Reshaping a nanobody against an ABM domain-containing protein from Micrococcales

Our target, the ABM domain-containing protein: MPQPDVTVVRVVPQPGRTEAVLAVMREVVPIIHEEDGNLLYTVNVEANGDIWFVEKWASREHADRHGRESSVIPILVERTTHLMQGPPEIHSLVPVPIGGAKGAL

Our starting nanobody: QVQLQESGGGLVQPGGSLRLSCAASGDVSRLWLTGWYRQAPGHQRELVAVKFGPDITGYTESVKGRFTISRDNARKMVYLQMNSLKPEDTAVYYCNAFNFGRRTEDDGQGNYWGQGTQVTVSS

Computed backbone of the complex, before any changes:
């Protein structure tokens, strides 16, 4: 098994549209949690209304397959792109666990 | 790697038309989110139009009915037909391609932008 992937994604909704994006995420995130290799998929809102996703996948290939093949991607594009100021910012990260359970996602 | 180059901008009178083109190079054969964004001086970049696969398009409200996004996969081209242009459409227009399916061998980027092409609508 290759090392796990940690991915952090930031999206910037149009002013006043954060709740509309969250409504879509409530529908799709449970589907994402059932995808092969998903170990974590969380939704976090910054005070300014930006949304941050913190994700963990069993490998980088699992994360890439999600983006390439997941049935939720067309749904997200159709229902949320018009609510955004731009495309997502994606940061693919290599975890560096330090200490015990508190140092790992 | 993907490289994008816009063309077709220029000066046009209100009510006129322009067609923007975006030539893509590199591996863009997968389903990518492609689109056009614009930025006027002192403003945030904003969505104009997006296309995903054969069936999904989206437009910002101010351009609906006037602008049409299209894609020619064989030529690796994305187009924006702009009709009934208004001075408020004056901006630098950027082509964007976003790949949801990043790979380990990629540069870590799923997001590619062109350099922009100026559209000026002046009476």
């Amino acid at each position: 098994m290759p090392q796990p992937d940690v991915t952090v994604v930031r999206v910037v909704p149009q002013p006043g549209r954060t709740e509309a994006v969250l409504a879509v995420m409530r529908e799709v995130v449970p589907i994402i949690h059932e995808e092969d290799g998903n170990l974590l998929y969380t939704v976090n809102v910054e005070a300014n209304g930006d949304i941050w996703f913190v994700e963990k996948w069993a490998s980088r290939e699992h994360a890439d397959r999600h983006g390439r093949e997941s049935s939720v991607i067309p749904i997200l594009v159709e229902r949320t792109t018009h609510l955004m100021q731009g495309p997502p910012e994606i940061h693919s990260l290599v975890p560096v666990p330090i200490g015990g359970a508190k140092g790992a996602l | 790697q993907v490289q994008l180059q816009e063309s077709g901008g220029g000066l046009v009178q209100p009510g006129g038309s322009l067609r923007l083109s975006c030539a893509a190079s590199g591996d863009v054969s997968r389903l990518w989110l492609t689109g056009w964004y614009r930025q006027a001086p002192g403003h945030q970049r904003e969505l104009v139009a997006v296309k995903f696969g054969p069936d999904i398009t989206g437009y910002t409200e101010s351009v609906k009915g006037r602008f049409t996004i299209s894609r020619d996969n064989a030529r690796k081209m994305v187009y924006l037909q702009m009709n009934s242009l208004k001075p408020e459409d004056t901006a630098v227009y950027y082509c964007n391609a976003f790949n949801f399916g990043r790979r380990t061998e990629d540069d870590g980027q799923g997001n590619y932008w062109g350099q922009g092409t100026q559209v000026t609508v002046s009476s």

The site has a helical side, where target I73, P74, V77 and T81 offer a largely nonpolar surface, with the charged R60, D64 and R68 nearby. Beside it, a target loop carrying P87 and P88 leads into a strand at I90. The nanobody sets CDR2 against the helical side, while CDR3 and the framework reach both parts.

Mutations are always in the binder, and numbering runs sequentially along each chain, not by an antibody scheme. All the structures, and every rise or fall in binding, are computed predictions that have not been checked by experiment. Each round is compared with the incumbent, the best design so far.

1. We begin with I56V/N96A. Binder I56 rests on target P74, and binder N96 on target P87. Computed binding goes down, so we keep the starting design. The valine reaches target P74 and V77, but the alanine has no steady partner. Binder F98 also loses target P88, and binder F100 loses target I73 and V77, suggesting that the smaller side chains loosen packing beyond their own positions.

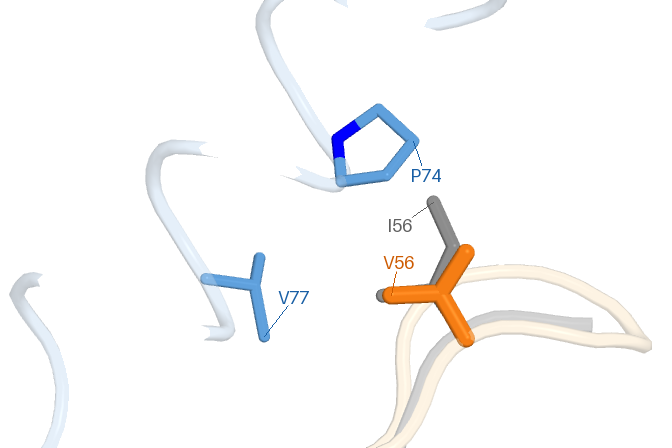
I56V beside target P74 and V77, with the old binder laid onto the new pose; old side chains are gray, new ones orange and target residues blue. Only one of the repeated predictions is pictured each time, with dashes for its possible hydrogen bonds; the discussion ignores those that don't recur across predictions.

2. Next is I56R/N96W/G101R. The first two positions touch target P74 and P87, respectively, while the glycine grazes target D64, G67 and R68. Computed binding drops sharply. The variant cannot be placed reliably, so we have no new contacts to read, though crowding by the much larger side chains is plausible.

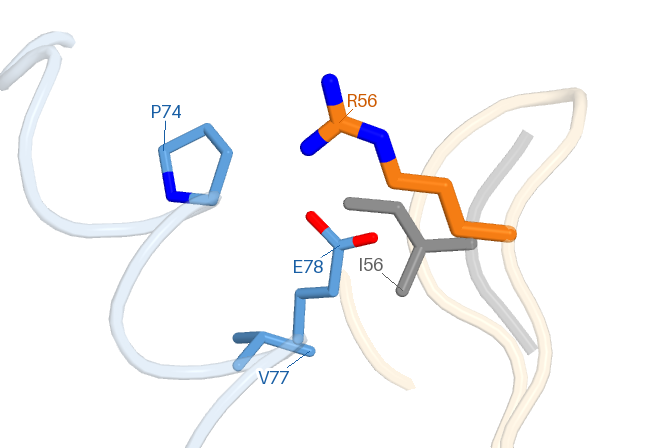
I56R near target P74, V77 and E78, with the variant laid onto the earlier design's pose.

3. F98I/R102H changes a phenylalanine lying across target P87, P88 and I90, and an arginine that only brushes target R60 and D64. Computed binding falls. The pose shifts, with the histidine meeting target H91 and hydrogen bonding to the backbone of target S92. The isoleucine misses target P87, and binder F100 leaves target I73 and V77. That lost packing probably outweighs the gains.

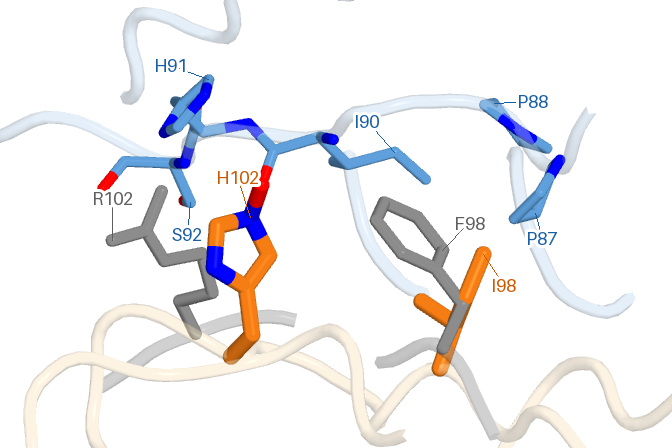
F98I and R102H with target P87, P88, I90, H91 and S92, the old binder laid onto the new pose.

4. Now consider F52Y/G58V/G110Y. The phenylalanine sits against target I73 and V77, and neither glycine has a steady contact. Computed binding goes up substantially, and this becomes the incumbent. Binder Y52 keeps the old contacts and adds target P74, while V58 skims the helical surface. In CDR3, Y110 lies against target I90 and hydrogen bonds to target S92. Framework R45 also gains a hydrogen bond to the backbone of target Q85. Tyrosine may suit such spots by pairing a flat ring with a polar tip, but we cannot credit any one mutation.

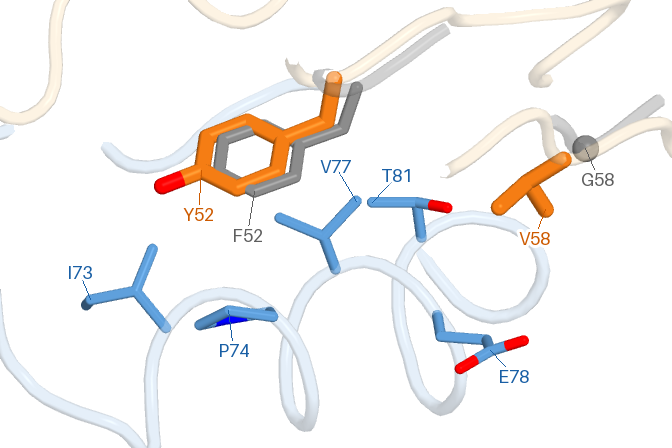
F52Y and G58V with target I73, P74, V77, E78 and T81.

5. On that new background comes F98M/R103Y/Y110W. Binder F98 covers target P87, P88 and I90; R103 bonds to the backbone of target S92 but sits near the like-charged target R60; Y110 engages target I90 and S92. The result is a large fall in computed binding. The new tyrosine leans on target R60, but the methionine misses target P87, and the tryptophan packs without the hydrogen bond. Framework contacts with target Q14 and Q85 are lost too. Any relief of charge repulsion seems too small to compensate.

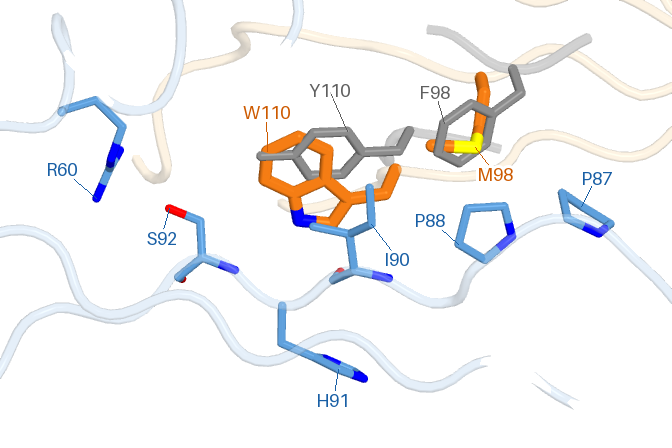
F98M and Y110W with target R60, P87, P88, I90, H91 and S92.

6. In F100P/T104V/N111L, the original phenylalanine spans target G67, I73 and V77, the threonine has no steady partner, and the asparagine touches target P87. Computed binding goes down. The valine finds target R60 and the leucine stays on target P87, although binder N96 loses it. The proline reaches only target G67, so the missing ring, or a more constrained loop, may be the cost.

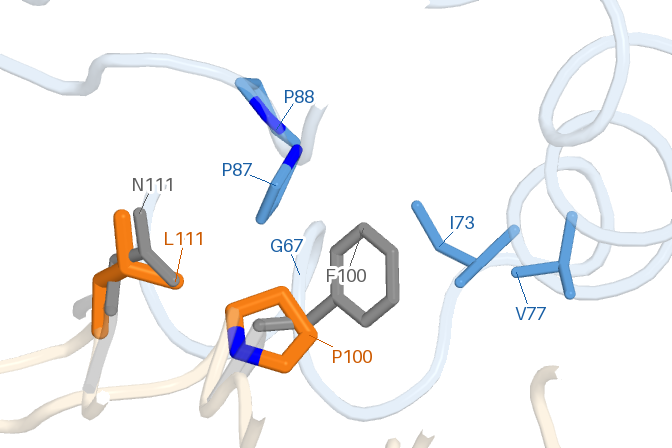
F100P and N111L with target G67, I73, V77, P87 and P88.

7. F100T/R102Y/R103Y replaces the same ring along with two arginines, R102 resting on target D64 and R103 bonding to the backbone of target S92. Computed binding declines. Yet the new contacts look generous: binder Y102 nestles among target T7, E55, A63, H66 and I90, bonding to E55, and binder Y103 meets target R60 and D64. The threonine bonds to the backbone of target G67 but gives up I73 and V77. Perhaps the additions cannot repay that nonpolar packing, since polar groups must shed water to pair up.

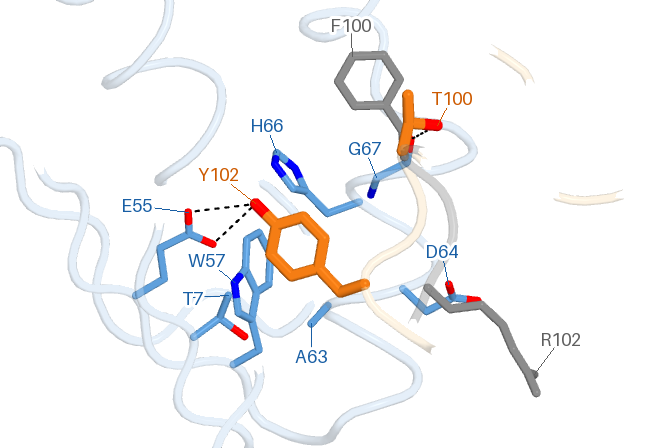
R102Y and F100T with target T7, E55, W57, A63, D64, H66 and G67.

8. Take S29F/F98L/F100P. The serine, in CDR1, has no steady contact, while F98 covers the target's proline loop and F100 its helical side. Computed binding goes down a long way. The new phenylalanine finds no partner, the leucine misses target P87, and the proline keeps only target G67. Framework contacts with target Q14 and Q85 also slip. Removing both CDR3 rings likely weakens both halves of the interface.

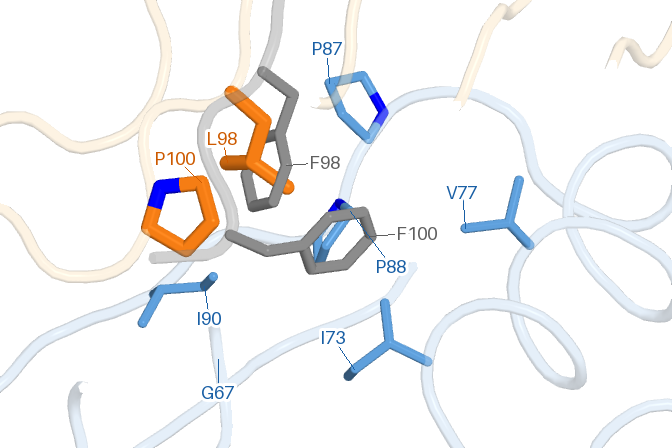
F98L and F100P with target G67, I73, V77, P87, P88 and I90.

9. With L33Y/I56T/F100Y, we alter a leucine on target V77, an isoleucine on target P74, and the ring on target G67, I73 and V77. We see a steep drop in computed binding. Binder Y33 now meets target P87, T56 moves to target V77 and E78, and Y100 trades target I73 and V77 for I90. Even an added hydroxyl may be unwelcome in that nonpolar patch, though the other mutations could share the blame.

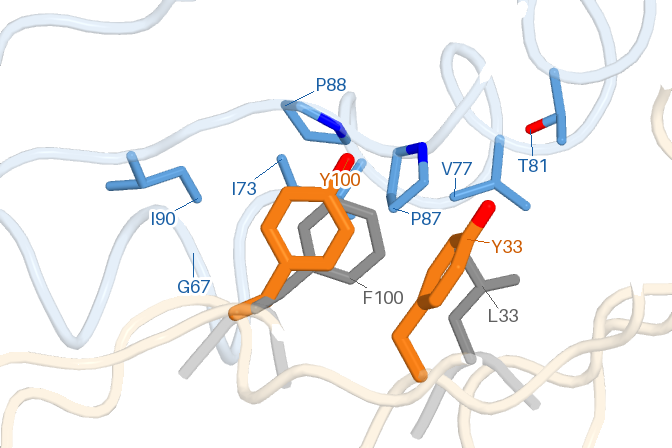
F100Y and L33Y with target G67, I73, V77, T81, P87, P88 and I90.

10. I56T/F98R again changes the isoleucine on target P74, now together with the ring over target P87, P88 and I90. Computed binding is far lower, and no dependable pose emerges. We can only infer that a charged side chain is costly on such a nonpolar surface.

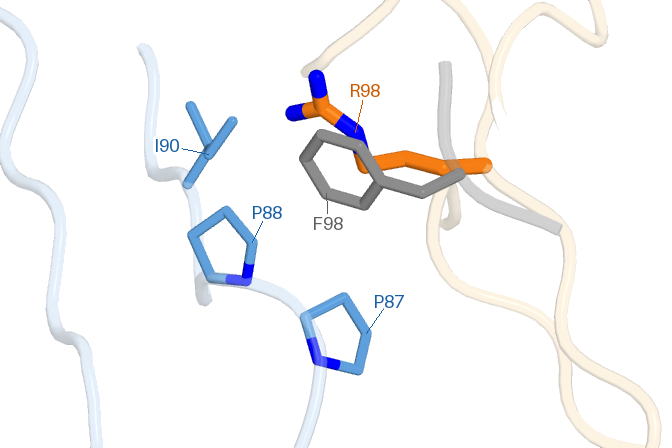
F98R with target P87, P88 and I90.

11. N96Q/F98L/N111H involves positions that all touch target P87. Computed binding falls heavily. The glutamine stays there, but the leucine holds only target P88 and I90, and the histidine turns to target E89. Framework packing against target P15 and Q85 is lost as well. A likely reading is that the binder's cradle around the proline has opened.

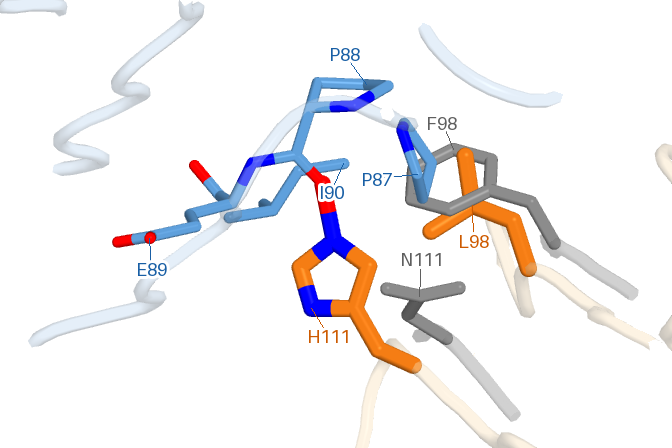
F98L and N111H with target P87, P88, E89 and I90.

12. N96V/F100N takes the asparagine on target P87 and the ring on target G67, I73 and V77. Here computed binding goes down. The valine preserves the proline contact, and binder N100 hydrogen bonds to the target backbone at G67 and R68 while leaving I73 and V77. As with threonine, polar bonds seem a poor exchange for that packing.

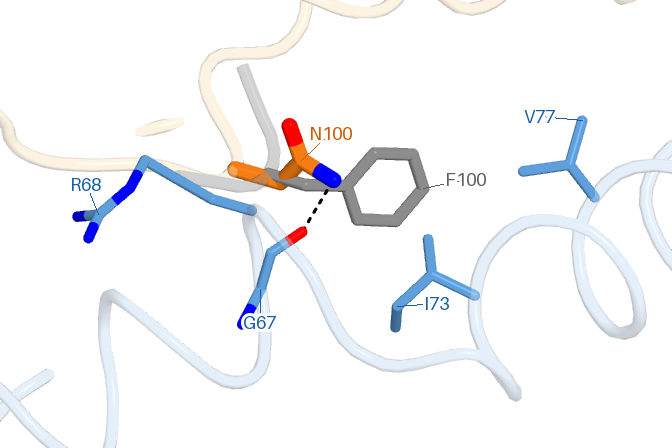
F100N with target G67, R68, I73 and V77.

13. Y52F/F98D reverts the tyrosine on target I73, P74 and V77, and replaces the ring on the target's proline loop. A large loss of computed binding follows. Binder F52 lets go of target P74, the aspartate merely grazes target I90, and framework contacts with target Q85 disappear. A short, charged side chain probably fits this loop badly, but we cannot separate its effect from the reversion.

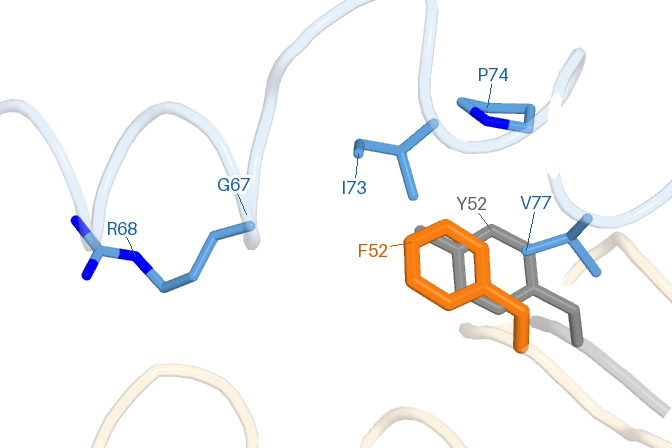
Y52F with target G67, R68, I73, P74 and V77.

14. F98N/G101Y/R102S changes that same ring, a glycine skimming target D64 and R68, and the arginine on target D64. Computed binding decreases. In a shifted pose, binder Y101 settles against target V9, G67, I73 and I90, while the serine makes only glancing contact. The asparagine keeps target P87 but loses P88 and I90. The new ring may partly compensate for the old one.

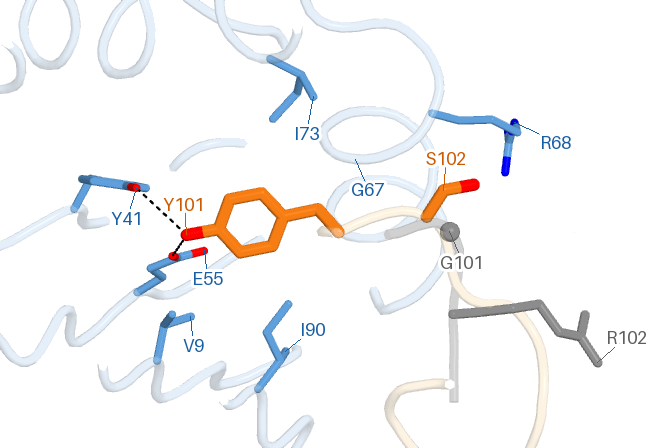
G101Y and R102S with target V9, Y41, E55, G67, R68, I73 and I90, the old binder laid onto the new pose.

15. L31F/W32A takes us to CDR1, where neither residue steadily touches the target. Computed binding goes up, and we carry both mutations forward. Neither new residue has a steady contact either, but elsewhere binder V58 gains target V77, F100 gains target P88, and R102 gains target R60. Direct contacts do not explain this result; an indirect adjustment of the neighbouring loops is possible.

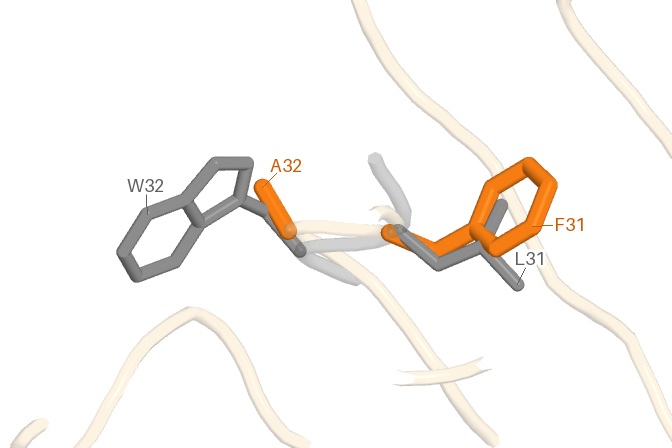
W32A and L31F, with no target residue close enough to draw.

16. In P54E/N111D, the proline has no steady partner, and the asparagine now only brushes target P87. Computed binding is essentially unchanged, so the incumbent stays. The glutamate finds no partner and the aspartate remains marginal, suggesting that both charges can stay in water.

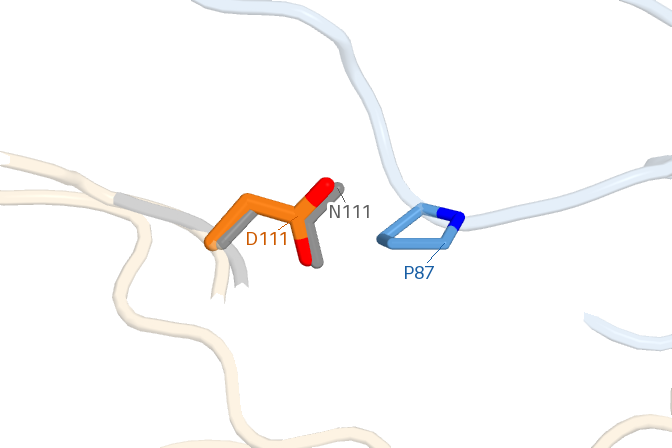
N111D beside target P87.

The best design overall carries L31F/W32A/F52Y/G58V/G110Y, from rounds 4 and 15. Its interface is confidently modelled, and its computed binding is far above that of the start.

Its sequence: QVQLQESGGGLVQPGGSLRLSCAASGDVSRFALTGWYRQAPGHQRELVAVKYGPDITVYTESVKGRFTISRDNARKMVYLQMNSLKPEDTAVYYCNAFNFGRRTEDDGQYNYWGQGTQVTVSS

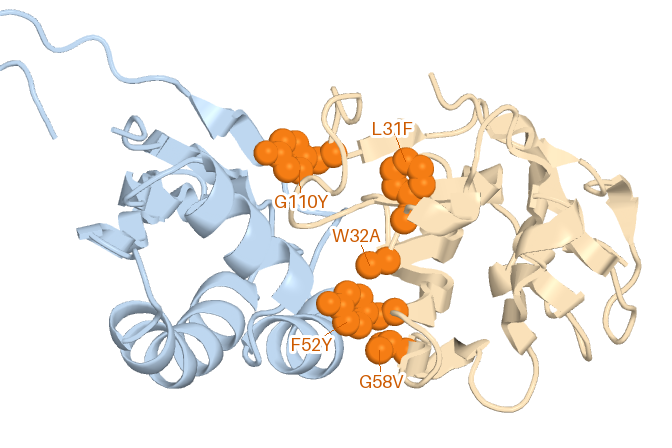
The final complex, with the target pale blue, the binder pale orange and side chains that differ from the start as orange spheres.

So what does this target want? The predictions favor phenylalanine at binder 98, spanning target P87, P88 and I90, and at binder 100, reaching target I73 and V77. Every variant that replaces either has lower computed binding, although always with other mutations present. They also favor, as a group, Y52 and V58 against the target's helical side and Y110 against target I90, along with the CDR1 pair F31 and A32, which makes no steady contact itself.

Around those positions, the favored design keeps nonpolar binder L33, L47, V50 and I56 on the helical side. Binder Y37, N96 and W113 surround target P87, while binder Q44 and R45 hold the edge at target Q14, P15 and Q85.

The predictions argue against aliphatic, polar or charged replacements for the two central phenylalanines, even when new hydrogen bonds appear. They tolerate negative charge at peripheral binder positions 54 and 111, but at the centre they favor broad aromatic packing on both the helical patch and the proline loop.